Designing a minibinder against cold shock protein CspA

The target is CspA, the major cold shock protein of bacteria, which binds single-stranded nucleic acids. The site is a face of its beta sheet, with exposed tryptophan and tyrosine rings bordered by loops.

Target sequence: MPDRETGTVKWFDASRSYGYVTRDQGGVIYVSYNSFRDKDSCFLVIGSRVEFVVVSTDAGTSVQDLTVIE

The starting binder is a helical protein of 90 residues: MSEDDKRVPKLMEKIFVKYPEVIEEAHRRIDEEVEKRRGEISEKELDEIVERIMKDVRKKMPDASEDEIDAMRKMIRMMLRSLAKRKRNQ

Structure prediction before any mutation:
Amino acid sequence: MPDRETGTVKWFDASRSYGYVTRDQGGVIYVSYNSFRDKDSCFLVIGSRVEFVVVSTDAGTSVQDLTVIE
Amino acid sequence: MSEDDKRVPKLMEKIFVKYPEVIEEAHRRIDEEVEKRRGEISEKELDEIVERIMKDVRKKMPDASEDEIDAMRKMIRMMLRSLAKRKRNQ
Repeated sequence: MPDRETGTVKWFDASRSYGYVTRDQGGVIYVSYNSFRDKDSCFLVIGSRVEFVVVSTDAGTSVQDLTVIE
Repeated sequence: MSEDDKRVPKLMEKIFVKYPEVIEEAHRRIDEEVEKRRGEISEKELDEIVERIMKDVRKKMPDASEDEIDAMRKMIRMMLRSLAKRKRNQ
């Protein structure tokens, strides 16, 4: 099973469906509509708690399977 | 959906990988400007704040393309607008 992380939404642009999250383990990470588990519900409220998987790629890290937890 | 709606997110993804600390610092400066003004920021002030932040951002991203700089400017502008609106509604 892939390890899931939690974090907090720092900012999100609903019109372009991108933003970023602070990771509980430290640092910031980019999120976009491709990050969401539910592609029909791609918006985030600043301060929301989220859960996600971080996947390493050649270009860096990306967020996948993002859900809002509270 | 405009070309900016597609290009800005893709360019910003690259910036987040390479310059995450620049993003964090820009956000802190936006928060300071929003707090100082309690979210009351005219369009003229908004443009001035954005360009002042971008002056420092350019120095911290020496390898960034002009397209990446433009994407960062657009993100900072949108972030400033949204955070100012949020502050006014508190």

Every structure and effect on binding here is a computer prediction, not a measurement. Swaps are always in the binder, and each mutant is built on and compared with the current lead, the best design so far.

In the mutant with p.Met75Val, p.Met78Ile and p.Ser82Met, predicted recognition of the target is far poorer. The original helix 4 residues surround target Trp11, the methionines by packing and the serine by a hydrogen bond. The mutant cannot be placed reliably. Beta-branched side chains may fit the ring poorly, but no swap is isolated.

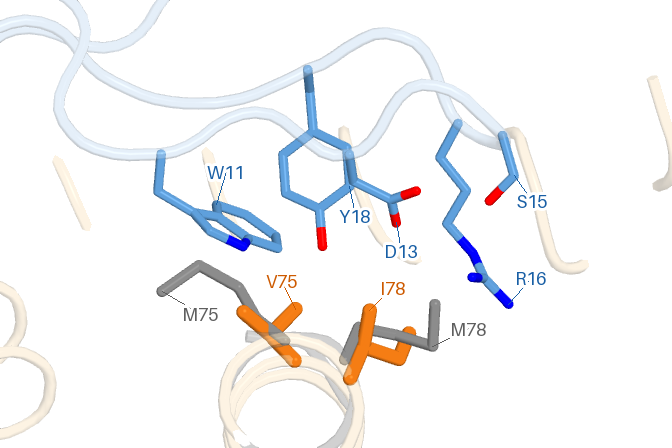
Swaps p.Met75Val and p.Met78Ile near target Trp11 and Tyr18, with old side chains gray, new ones orange and target residues blue. In every panel, a dashed line is a polar contact in that particular model; the text follows the consensus of the predictions, so the two can differ.

At first look, p.Pro9Gln with p.Ile23Leu seems to help predicted binding, and both are carried forward. Gln9 keeps the backbone hydrogen bond to target Tyr30, bonds to the backbone of target Arg16 and reaches target Ser32. Where Ile23 meets only target Tyr20, Leu23 also covers the target's Val28, Ile29 and Tyr30. Either fuller burial or the removal of a helical proline could outweigh the loss of Ser82's bond to target Trp11.

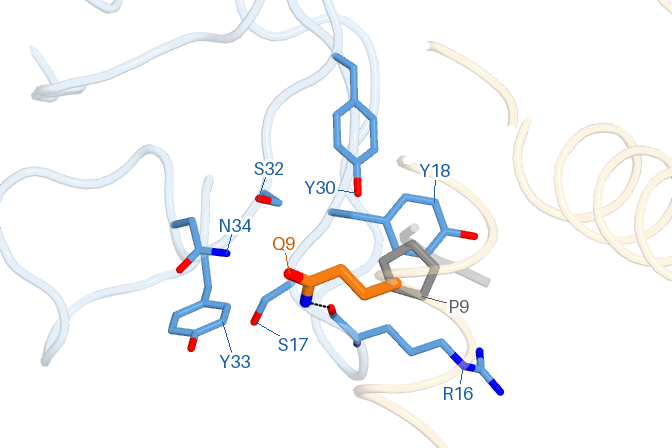
Swap p.Pro9Gln near target Arg16, Tyr30 and Ser32.

One would expect the mutant with p.Asp5Met, p.Met78Ile and p.Met79Trp to bind much more weakly than the current lead. No dependable complex emerges. Methionine cannot replace Asp5's salt bridge to target Arg16, and tryptophan may be too bulky where Met79 meets target Trp11 and Tyr20.

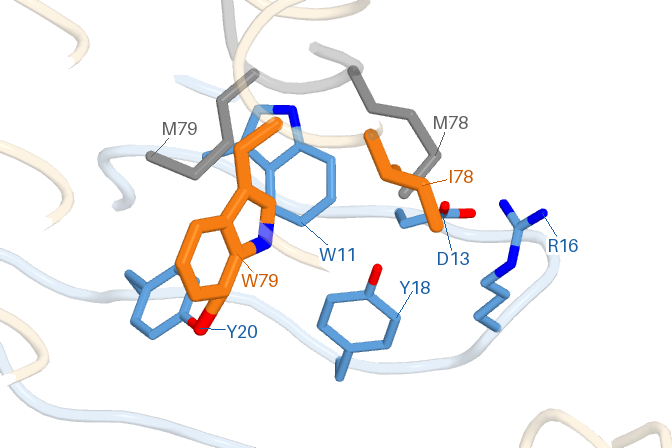
Swaps p.Met78Ile and p.Met79Trp near target Trp11, Tyr18 and Tyr20.

Think of p.Met75Phe as a large downgrade to predicted binding. Phenylalanine touches target Trp11 and Tyr18 just as methionine does, but binder Gln9 loses its hold on target Tyr30 and Ser32. The rigid ring may shift how the binder sits.

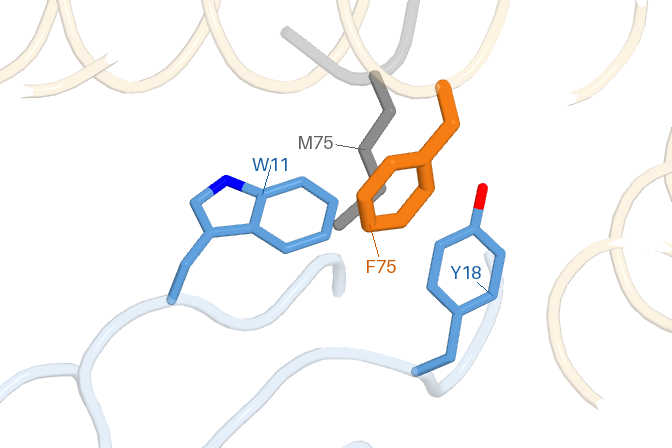
Swap p.Met75Phe beside target Trp11 and Tyr18.

Combining p.Val17Asn, p.Val34Ile and p.Asp56Glu improves computed binding, and this mutant becomes the current lead. Val17 only grazes target Ala59, whereas Asn17 rests against target Gly60 and hydrogen-bonds to the backbone of target Thr61. Binder positions 34 and 56 make no lasting target contact before or after, so Asn17 is the likeliest contributor, though this mutant alone cannot establish that.

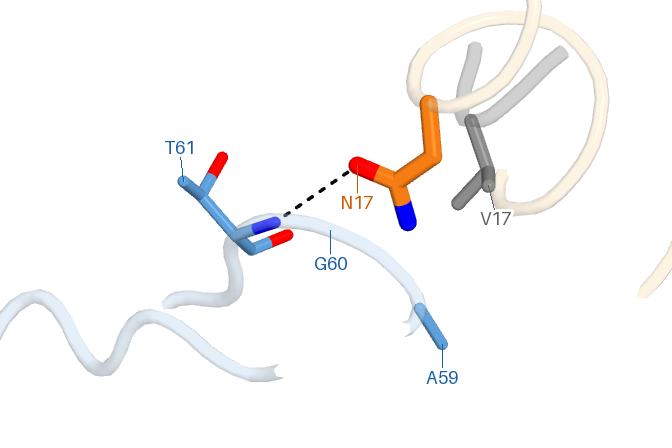
Swap p.Val17Asn near target Ala59, Gly60 and Thr61.

With p.Met75Phe on this new background, the modelled interface is likely worse than the current lead's. Contacts with target Trp11 and Tyr18 persist, and binder Met78 even gains target Tyr18, so contacts do not explain the drop. The repeated result suggests that methionine's flexibility suits these rings.

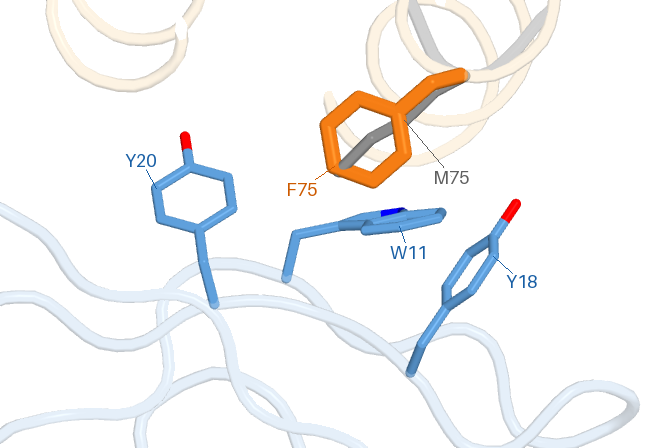
Swap p.Met75Phe among target Trp11, Tyr18 and Tyr20.

In the mutant with p.Val8Ser and p.Met79Gln, predicted recognition is much poorer. Ser8 gives up valine's packing against target Arg16 and Tyr18, and binder Asn17 loses its contacts too. Gln79 stays on target Trp11 and Tyr20 and adds a hydrogen bond to the latter. That bond may not repay the cost of taking a polar group out of water.

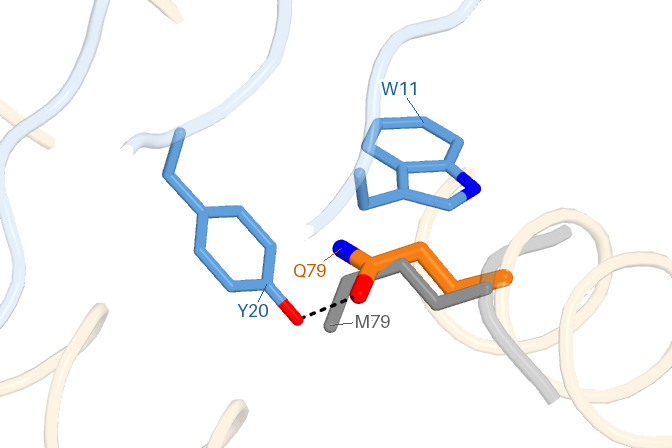
Swap p.Met79Gln beside target Trp11 and Tyr20.

On a quick reading, p.Leu23Met with p.Arg86Thr seems to hurt predicted binding badly. Met23 merely brushes target Tyr20 and Val28, leaving the patch that leucine covers. Thr86 loses arginine's packing and hydrogen bond at target Ile46. Shape probably matters at the first position and reach at the second, but their shares are unknown.

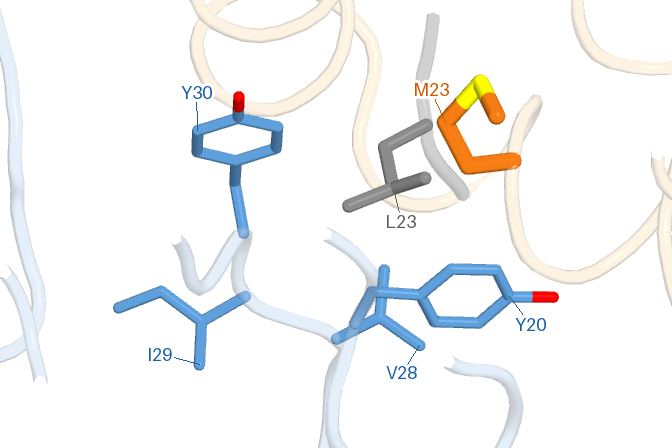
Swap p.Leu23Met near target Tyr20, Val28, Ile29 and Tyr30.

One would expect p.Gln9Asp with p.Leu23Asp to bind far more weakly than the current lead. The mutant finds no convincing position on the target. Asp23 would put a charge on a nonpolar patch, while Asp9 lacks the amide that lets glutamine donate hydrogen bonds to the backbone of target Arg16 and Ser17.

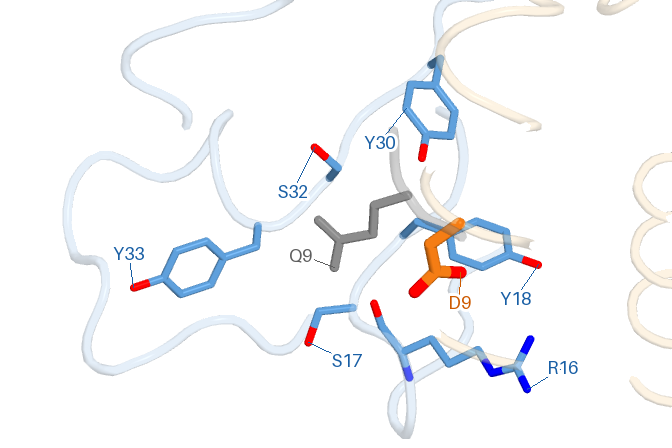
Swap p.Gln9Asp laid onto the earlier design's pose, near target Arg16, Ser17 and Tyr30.

Think of p.Glu13Ile with p.Arg86Lys as a steep downgrade to modelled binding. Ile13 still meets target Tyr30, but binder Gln9 loses its bond to that tyrosine and binder Met12 its packing there. Lys86 touches target Ile46 without arginine's hydrogen bond to the backbone. Either disturbance could matter, and keeping a charge need not preserve a bond.

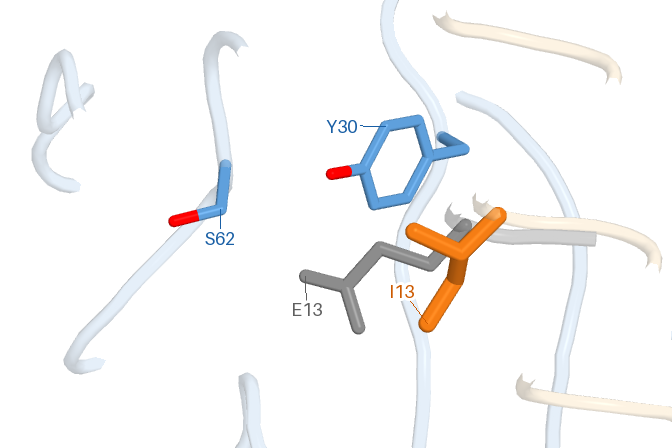
Swap p.Glu13Ile near target Tyr30 and Ser62.

Together, p.Leu23Val, p.Met75Tyr and p.Leu83Ile greatly weaken predicted binding, leaving no trustworthy complex to inspect. Valine may be too short for Leu23's patch, and the other swaps both alter residues lying against target Trp11. A cost for tyrosine would agree with the phenylalanine mutants, but is not isolated here.

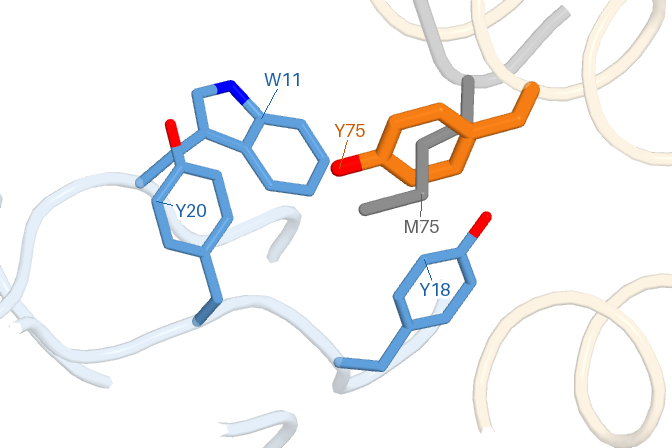
Swap p.Met75Tyr among target Trp11, Tyr18 and Tyr20.

With p.Asp4Glu, p.Val8Thr and p.Arg86Gly, the computed interface is likely worse than the current lead's. Binder position 4 has no stable target contact in either form. Thr8, shaped like valine but more polar, keeps target Arg16 and loses target Tyr18. Gly86 has no side chain to reach target Ile46. Either loss could account for the decline.

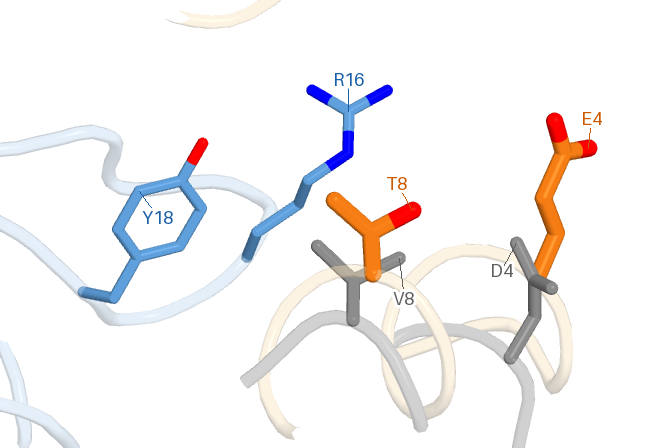
Swaps p.Val8Thr and p.Asp4Glu, with target Arg16 and Tyr18.

In the mutant with p.Met12Arg, p.Leu23Asp and p.Ser82Ala, predicted recognition is far poorer, and the binder's placement is uncertain. Ser82 hardly touches the target in the current lead, so suspicion falls on the new charges. One replaces methionine against target Tyr18 and Tyr30, and the other again lands on leucine's nonpolar patch.

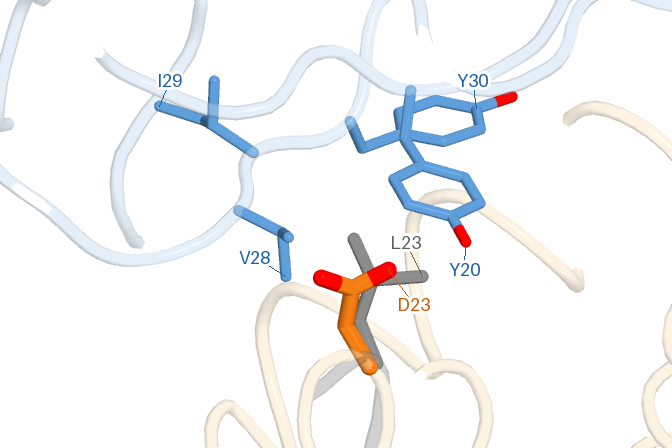
Swap p.Leu23Asp laid onto the earlier design's pose, near target Tyr20, Val28, Ile29 and Tyr30.

At a glance, p.Asp5Asn seems to help predicted binding, and it joins the current lead. Asn5 gives up the salt bridge to target Arg16 but still lies against it, and now hydrogen-bonds to the backbone of target Ser15. Binder Met78 also gains target Arg16 and Tyr18. An exposed salt bridge may be worth less here than a well-placed amide.

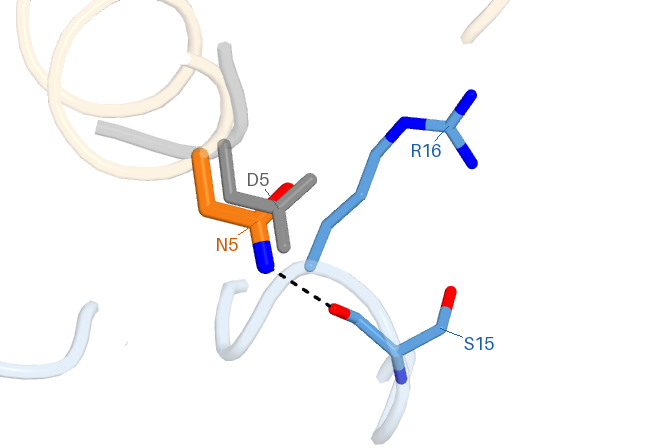
Swap p.Asp5Asn beside target Ser15 and Arg16.

One would expect the p.Gln9Arg mutant to bind about as tightly as the current lead, so Gln9 stays. Arginine preserves the hydrogen bonds to target Arg16 and Tyr30 and adds packing against target Ser17 and Tyr33. The extra contact brings no clear gain, perhaps because ordering a longer side chain has a cost.

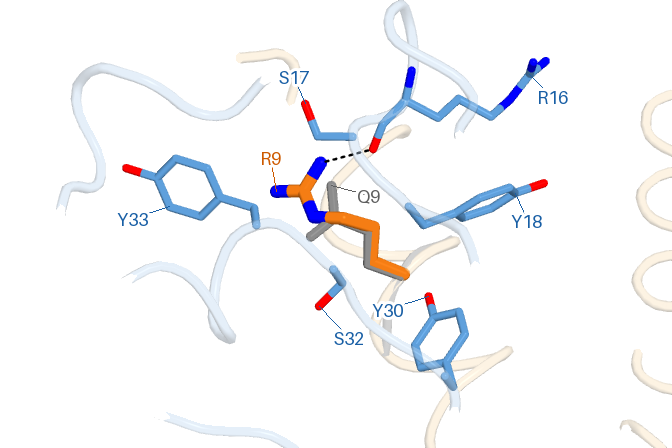
Swap p.Gln9Arg near target Arg16, Ser17, Tyr30 and Tyr33.

Think of p.Asn17Val as a downgrade to predicted binding, so Asn17 stays. Restoring valine trades the contacts with target Gly60 and Thr61 for a glancing touch on target Ala59. This reversal isolates position 17 and supports the inference that its bond to the target backbone is useful.

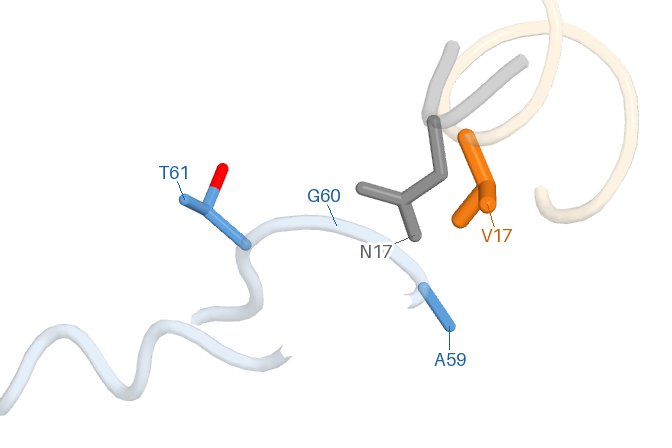
Swap p.Asn17Val near target Ala59, Gly60 and Thr61.

The best design overall carries p.Asp5Asn, p.Pro9Gln, p.Val17Asn, p.Ile23Leu, p.Val34Ile and p.Asp56Glu. It is predicted to bind far better than the starting design, and its interface is modelled with confidence.

Its sequence: MSEDNKRVQKLMEKIFNKYPEVLEEAHRRIDEEIEKRRGEISEKELDEIVERIMKEVRKKMPDASEDEIDAMRKMIRMMLRSLAKRKRNQ

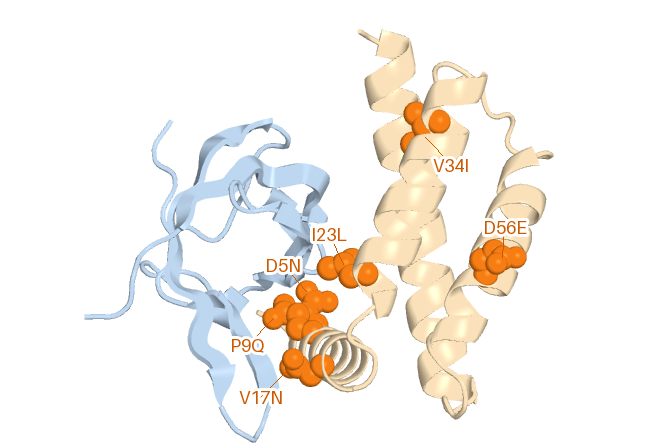
The whole final complex, with the target pale blue, the binder pale orange and side chains that differ from the start as orange spheres.

Against this target, the predictions favor a nonpolar, pliable center laid over the aromatic rings. Binder Met75, Met78, Met79 and Leu83 surround target Trp11, binder Val8 and Met12 cover target Tyr18, and binder Leu23 spans target Tyr20 and Val28 through Tyr30. Of these, only position 75 is tested alone, and there methionine is preferred to phenylalanine.

Around that center, they favor hydrogen-bond donors that reach the target's backbone: binder Asn5 to target Ser15, Gln9 or Arg9 to target Arg16, Asn17 to target Thr61 and, less certainly, Arg86 to target Ile46. They disfavor an aromatic ring at binder position 75. On the weaker evidence of combined swaps, they also disfavor polar or charged residues in the center, beta-branched replacements around target Trp11, and shorter side chains at binder position 86.